User: The target is a thioredoxin domain-containing protein from Bacteroidales: MTLRKLLLSVIVGATFVACGSSDSAAKETNTKPEMTQVKEGEPIVYTLNSTISPDKQLPTVIDFSATWCGPCRRFAPIFEETAKEYKGKAIFMSVDVDNSPETARQFEVSAIPQVSILMPDGTITSTVGFMDKDQFVDFISKAVK

The starting binder is an antibody Fv: VH: QVQLQESGPGLVKPSETLSLTCTVSGFSVSDGGLHWVRQAPGKGLEWLGVIGVADLTAYNTPFTSRLTISVDTSKNQFSLKLSSVTAADTAVYYCARLHEEQGDHWGQGTLVTVSS VL: EIVLTQSPDFQSVTPKEKVTITCRASQSVYKYLHWYQQKPDQSPKLLIKHASTLVSGIPSRFSGSGSGTDFTLTINSLEAEDAATYYCQQSMDMPWTFGQGTKLEIK

Here is the predicted structure of the unmutated complex.
Amino acid sequence: MTLRKLLLSVIVGATFVACGSSDSAAKETNTKPEMTQVKEGEPIVYTLNSTISPDKQLPTVIDFSATWCGPCRRFAPIFEETAKEYKGKAIFMSVDVDNSPETARQFEVSAIPQVSILMPDGTITSTVGFMDKDQFVDFISKAVK
Amino acid sequence: QVQLQESGPGLVKPSETLSLTCTVSGFSVSDGGLHWVRQAPGKGLEWLGVIGVADLTAYNTPFTSRLTISVDTSKNQFSLKLSSVTAADTAVYYCARLHEEQGDHWGQGTLVTVSS
Amino acid sequence: EIVLTQSPDFQSVTPKEKVTITCRASQSVYKYLHWYQQKPDQSPKLLIKHASTLVSGIPSRFSGSGSGTDFTLTINSLEAEDAATYYCQQSMDMPWTFGQGTKLEIK
């Protein structure tokens, strides 16, 4: 699984990386950042290396990123703006894949940025690559009323 | 205590593959954020690429066809392979963990000379 | 690819003086600009992250400023141990790039 290289960093603003799963050292990497659950009522839940359970009523929209991912950095404000607009209609979470190997494995993250929607019934739908606001809203509109 | 150490041959012939290993302690290579950076003698730093969680990789543009970065979780190591080397690939090679929240940690560097 | 251009390439400086090094990016990197120090025969060491945040353990005589395309590293009251090469580095987009370096020597 050396390749990942999809989106080999090139012109498309693509700092994308390929797949694989690794679950061998999750225990030793379970360092929780102090910013988990920064404040109740915030539009985005920031989490690290934990299994994400479906909410009983709302879809959960999850942004997978890394600090070395330029397209992820451009997407972050779009994700935040949309999370504010959809407050109460969906749960929005942000995961840094670095230090979150178990979470990345749960959602089969093989390239970033990736957005996943976890439905109450446990169904996961994902898309990879940068989205502008209209594209992101279109993507989540099929899961969020 | 986070430590990284490069190992591998110091001399490689042109057209062959440069292969280096970084042995890591104090954190797991499964955590990602693992980089290779090189520096030609008397020159500046050049970022080569990164491997993240789940073998997610990104490579600097000139290296996309020649460079492979991979992880061996059983040995807590990550590696670099650079194929078809020339004299222009002569450099000190650094492995590093670069994380904006966890800080930067670097190996001491290893000189690789490409020469007949 | 985002090109970072440092100025000056080289500077010879008297101890206790203020040193200013600039870095210009070919396009906006917002705050995602970092400064490294590299002493002879040593690995690089991060000094400043996100343009202006001093890394823990780095002396307070180091500071950074700027955003977008124009950035400055400042060393107030230069010490002899600060003789090194300094690099800016951007993490806004791939590939990550470094400036060409600024070598400081002590008179």

Where do they meet?

Reply: The site centres on target W68, a loop residue that lies against heavy V50, L56 and A58 and light M94 and W96. Nearby, target R73 and R74 form salt bridges with heavy E100 and light D93, respectively. The heavy loops also cover target V97 to P101 and S110 to I112. Numbering runs sequentially along each chain, with no antibody scheme. All structures and binding outcomes here are computed estimates, not measurements.

User: Is heavy D31G with heavy A54G deleterious to binding?

Reply: Heavy D31 shares a backbone hydrogen bond with target N99, and heavy A54 grazes target V109. No, the pair is predicted to be neutral. Both contacts fade, but the pose shifts and heavy V53 and H99 gain hydrogen bonds to target D98 and N99, which may compensate. The start remains the parent, meaning the best design so far.

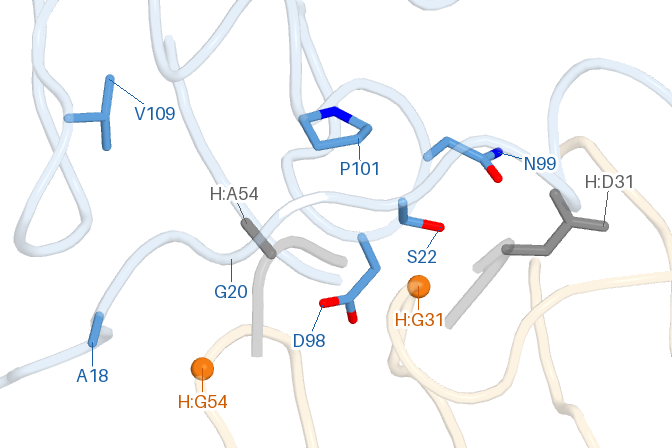
Heavy D31G and A54G near target D98, N99 and V109, with old side chains gray, new ones orange and target residues blue. Dashes in these pictures mark polar contacts in a single prediction; only those that persist from model to model count as bonds in the text.

User: Does heavy A54M alone make the antibody bind better?

Reply: This replaces the same alanine beside target V109. No, predicted binding stays about the same. Methionine reaches target A104 and R105 in a shifted pose, so extra packing there seems insufficient by itself.

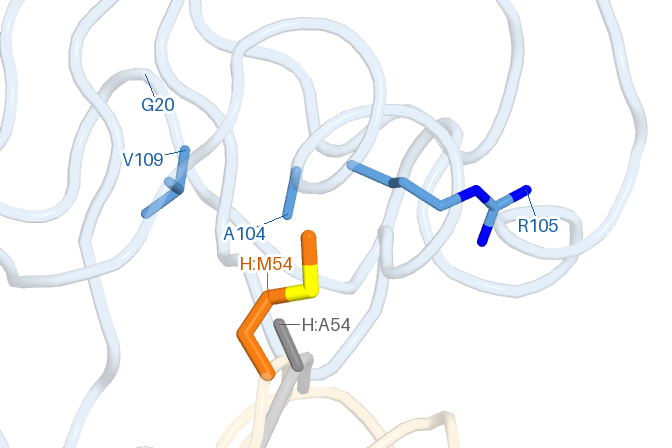
Heavy A54M with target A104, R105 and V109.

User: How does heavy G32Q change binding?

Reply: Heavy G32, in CDR-H1, brushes target D98. The mutation erodes predicted binding. No reliable pose emerges, so crowding by the larger glutamine is only a guess.

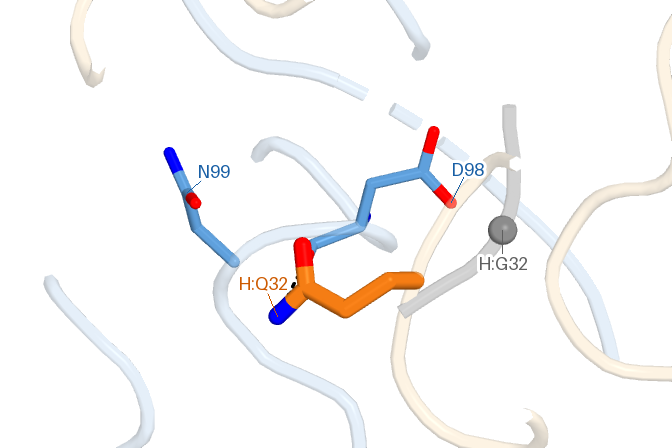
Heavy G32Q with target D98 and N99.

User: Explain what heavy T57I does to binding.

Reply: Heavy T57, in CDR-H2, has no stable contact with the target. Isoleucine impairs modelled binding. The pose is uncertain, and the contacts do not explain the loss.

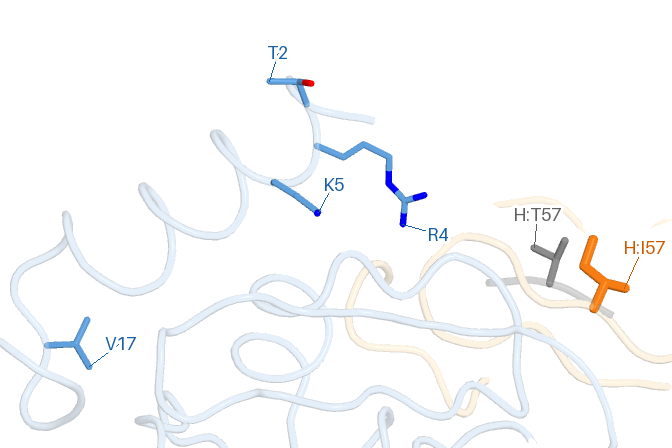
Heavy T57I with target T2, R4, K5 and V17.

User: Would heavy D55F with heavy T57W bind any differently from the parent?

Reply: Neither original residue touches the target consistently. Yes, the variant is expected to bind more weakly, and it cannot be placed with confidence. Two bulky aromatics might disturb CDR-H2, but their effects cannot be separated.

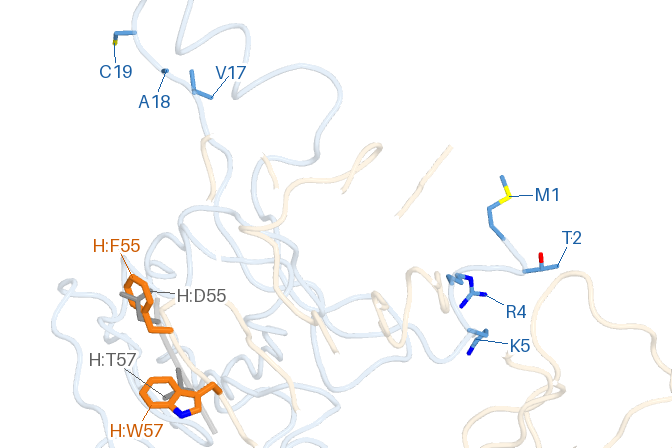
Heavy D55F and T57W with target R4, K5, V17 and A18.

User: Is heavy S30Q with heavy E100Q deleterious?

Reply: Heavy S30 skims target P101, while heavy E100 rests on target T67 and pairs with R73. Yes, the prediction is deleterious, with no dependable pose. Removing the charge that faces target R73 is a plausible cause, though this step does not isolate it.

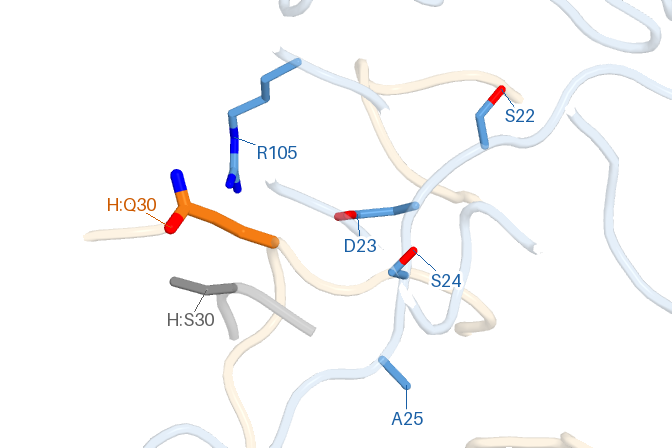
Heavy S30Q with target S22, D23, S24 and R105.

User: Quick question: does heavy S28N improve binding?

Reply: Heavy S28, in CDR-H1, makes no lasting target contact. No, the variant is predicted to bind worse. Its placement is unclear, and no contact accounts for the result.

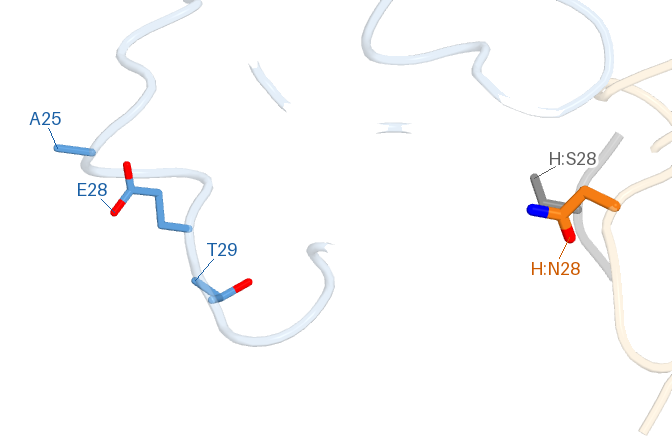
Heavy S28N with target A25, E28 and T29.

User: Briefly, how does heavy G52F with light H50E change binding?

Reply: Heavy G52 lightly touches target W68 and D98, and light H50 has no steady partner on the target. The pair sharply erodes predicted binding and leaves the pose unresolved. A phenyl ring may not fit where glycine sits, though the new light-chain charge could also matter.

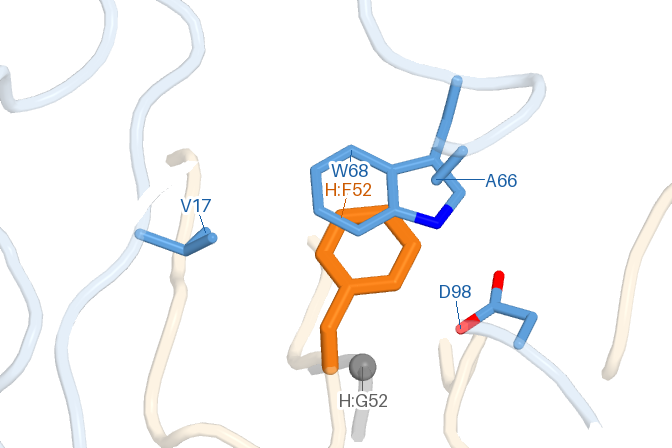
Heavy G52F laid onto the parent's pose, with target A66, W68 and D98.

User: What does heavy G32A with light M94T do to binding?

Reply: Heavy G32 just reaches target D98, and light M94, in CDR-L3, lies against target W68. The pair enhances predicted binding, and both mutations enter the parent. Light T94 hydrogen-bonds to the backbone of target W68, which may suit a short polar side chain, while heavy A32 still only grazes target D98. As the pose shifts, heavy V53 gains a backbone hydrogen bond to target D98 and heavy D31 loses its bond to target N99. This step alone cannot divide the credit.

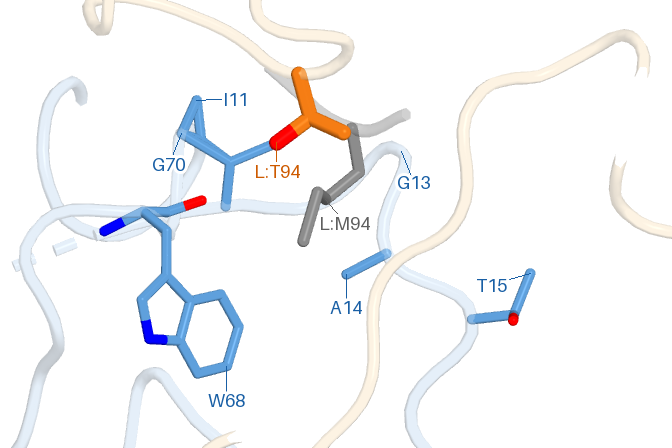
Light M94T with target W68 and G70.

User: Would heavy T57Y bind any differently from this parent?

Reply: Heavy T57 still lacks a steady target contact. No, computed binding is essentially the same. Tyrosine brushes target F16, V17 and W68 in a shifted pose. Such faint contacts do not explain why it is tolerated when isoleucine, on the earlier parent, is not.

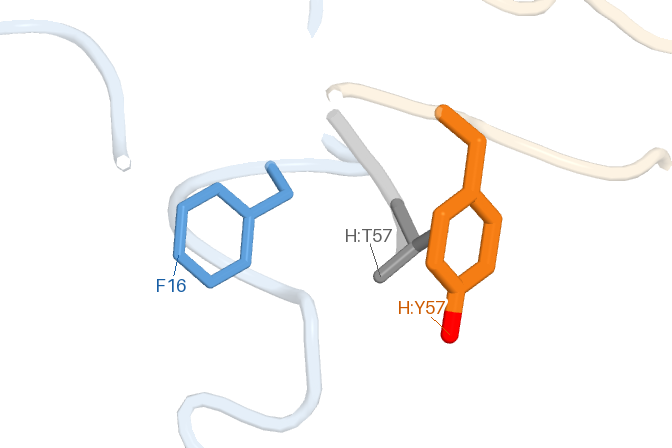
Heavy T57Y with target F16.

User: Is light T94M deleterious to binding?

Reply: Light T94 hydrogen-bonds to the backbone of target W68. Yes, the reversal is predicted to be deleterious. Methionine rests against that tryptophan again, without the bond. Since heavy A32 stays in place, this isolates a benefit of threonine, probably from its hydroxyl.

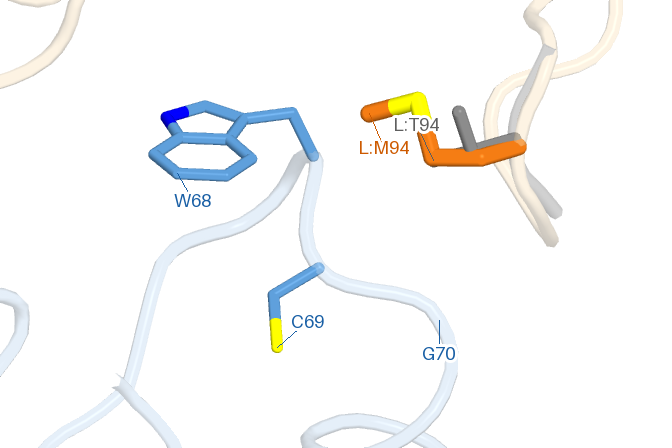
Light T94M with target W68, C69 and G70, the parent laid onto the new pose.

User: Does heavy V50L make the antibody bind better?

Reply: Heavy V50, in CDR-H2, sits against target W68. No, predicted binding is far worse, and no trustworthy pose remains. Leucine is also hydrophobic but is longer and branches differently, which suggests a tight fit around the tryptophan.

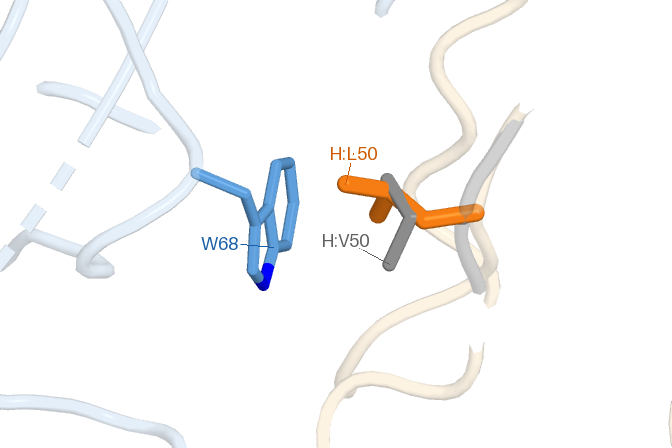
Heavy V50L laid onto the parent's pose, with target W68.

User: In short, how does heavy L56M with heavy Q102K change binding?

Reply: Heavy L56 contacts target W68, S110, A111 and I112, and heavy Q102 hydrogen-bonds to target N99. The pair leaves modelled binding as is, so the parent stays. Methionine keeps target S110 to I112 but loses W68, and lysine only skims target D98 and N99. Heavy V53 and H99 lose hydrogen bonds too, so the contacts do not explain the even result.

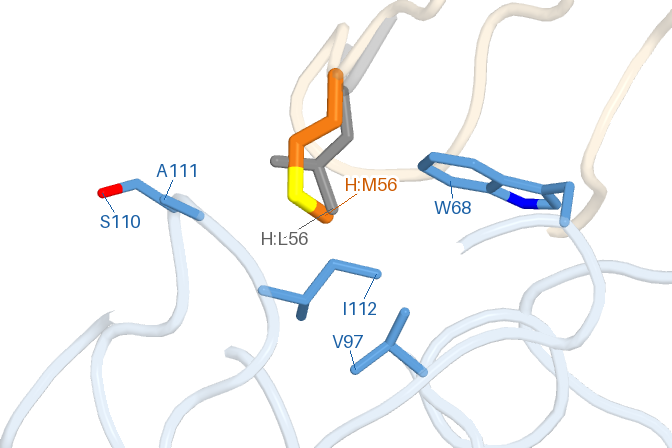
Heavy L56M with target W68, S110, A111 and I112, the parent laid onto the new pose.

User: Explain what heavy Y59H with light D93Q does to binding.

Reply: Heavy Y59 has no regular target contact, and in this parent light D93 only grazes target I11 and G70. The pair greatly impairs predicted binding, with no reliable pose. Light D93 pairs with target R74 in the starting design, so its charge may matter, but either mutation could be responsible.

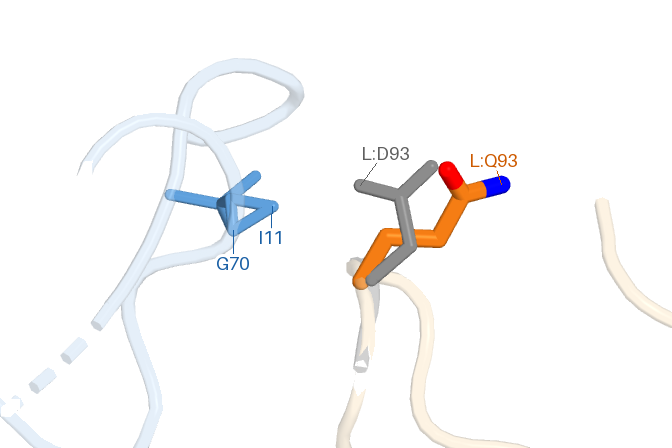
Light D93Q laid onto the parent's pose, with target I11 and G70.

User: Would heavy A54R bind any differently from the parent?

Reply: Heavy A54 makes only glancing contact with target V109. Yes, the variant is predicted to bind far more strongly, and it becomes the parent. Arginine lies along target A104, R105 and E108 and hydrogen-bonds to the V109 backbone. The pose shifts, and light S91 gains a hydrogen bond to target R73. Methionine also reaches target A104 and R105, without benefit on the earlier parent, so the gain likely comes from arginine's polar tip, perhaps helped by its charge near target E108.

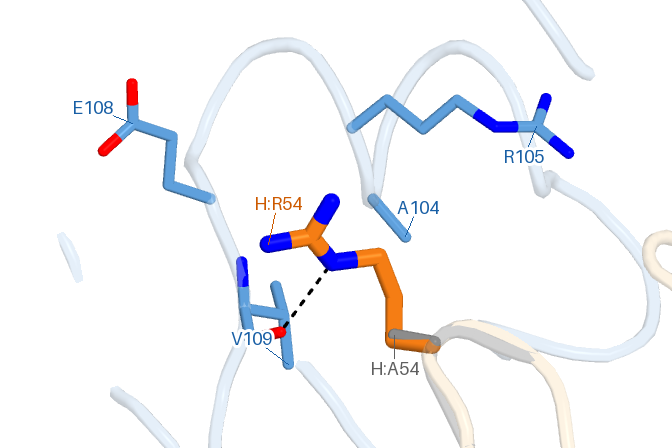
Heavy A54R with target A104, R105, E108 and V109, the previous parent laid onto the new pose.

User: Is heavy D31Y with heavy D104A deleterious?

Reply: Heavy D31 now rests on target P101 and forms a salt bridge with R105, while heavy D104 has no stable target contact. Yes, the pair is deleterious in the prediction. Tyrosine contacts target N99 and P101 and hydrogen-bonds to N49, but the salt bridge goes, as do the bonds from light T94 to the target W68 and G70 backbone. These losses may outweigh the new contacts, though heavy D104A could contribute by altering CDR-H3.

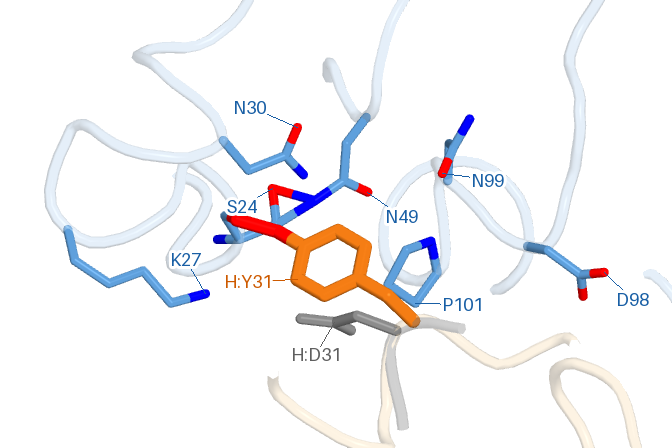
Heavy D31Y with target N49, N99 and P101, the parent laid onto the new pose.

User: Which design ranks highest overall?

Reply: The one carrying heavy G32A, heavy A54R and light M94T: VH: QVQLQESGPGLVKPSETLSLTCTVSGFSVSDAGLHWVRQAPGKGLEWLGVIGVRDLTAYNTPFTSRLTISVDTSKNQFSLKLSSVTAADTAVYYCARLHEEQGDHWGQGTLVTVSS VL: EIVLTQSPDFQSVTPKEKVTITCRASQSVYKYLHWYQQKPDQSPKLLIKHASTLVSGIPSRFSGSGSGTDFTLTINSLEAEDAATYYCQQSMDTPWTFGQGTKLEIK

It is predicted to bind far better than the start, with moderate confidence in the modelled interface.

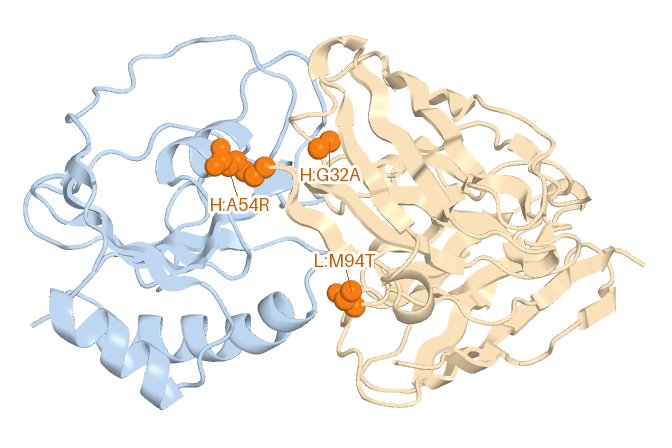
The whole final complex, target pale blue and binder pale orange, with side chains that differ from the start as orange spheres.

User: What does this target want from a binder?

Reply: The predictions favor a snug, largely hydrophobic pocket for target W68, built from heavy H35, V50, L56 and A58 and light W96. Beside it, they prefer threonine at light 94, bonding to the target W68 and G70 backbone. At heavy 54 they favor arginine, which spans target A104, R105 and E108 and bonds to the V109 backbone.

In the top model, acidic side chains meet the target's arginines: heavy E100 with R73, light D93 with R74 and heavy D31 with R105. Every variant replacing one ranks lower, though each carries a second mutation. Polar heavy H99, E101 and Q102 bond to target D96, N99 and D98, respectively.

The predictions argue against leucine at heavy 50, glutamine at heavy 32 and, less certainly, bulk at heavy 52. Positions without steady contacts are not automatically free to change, as heavy S28N and T57I suggest.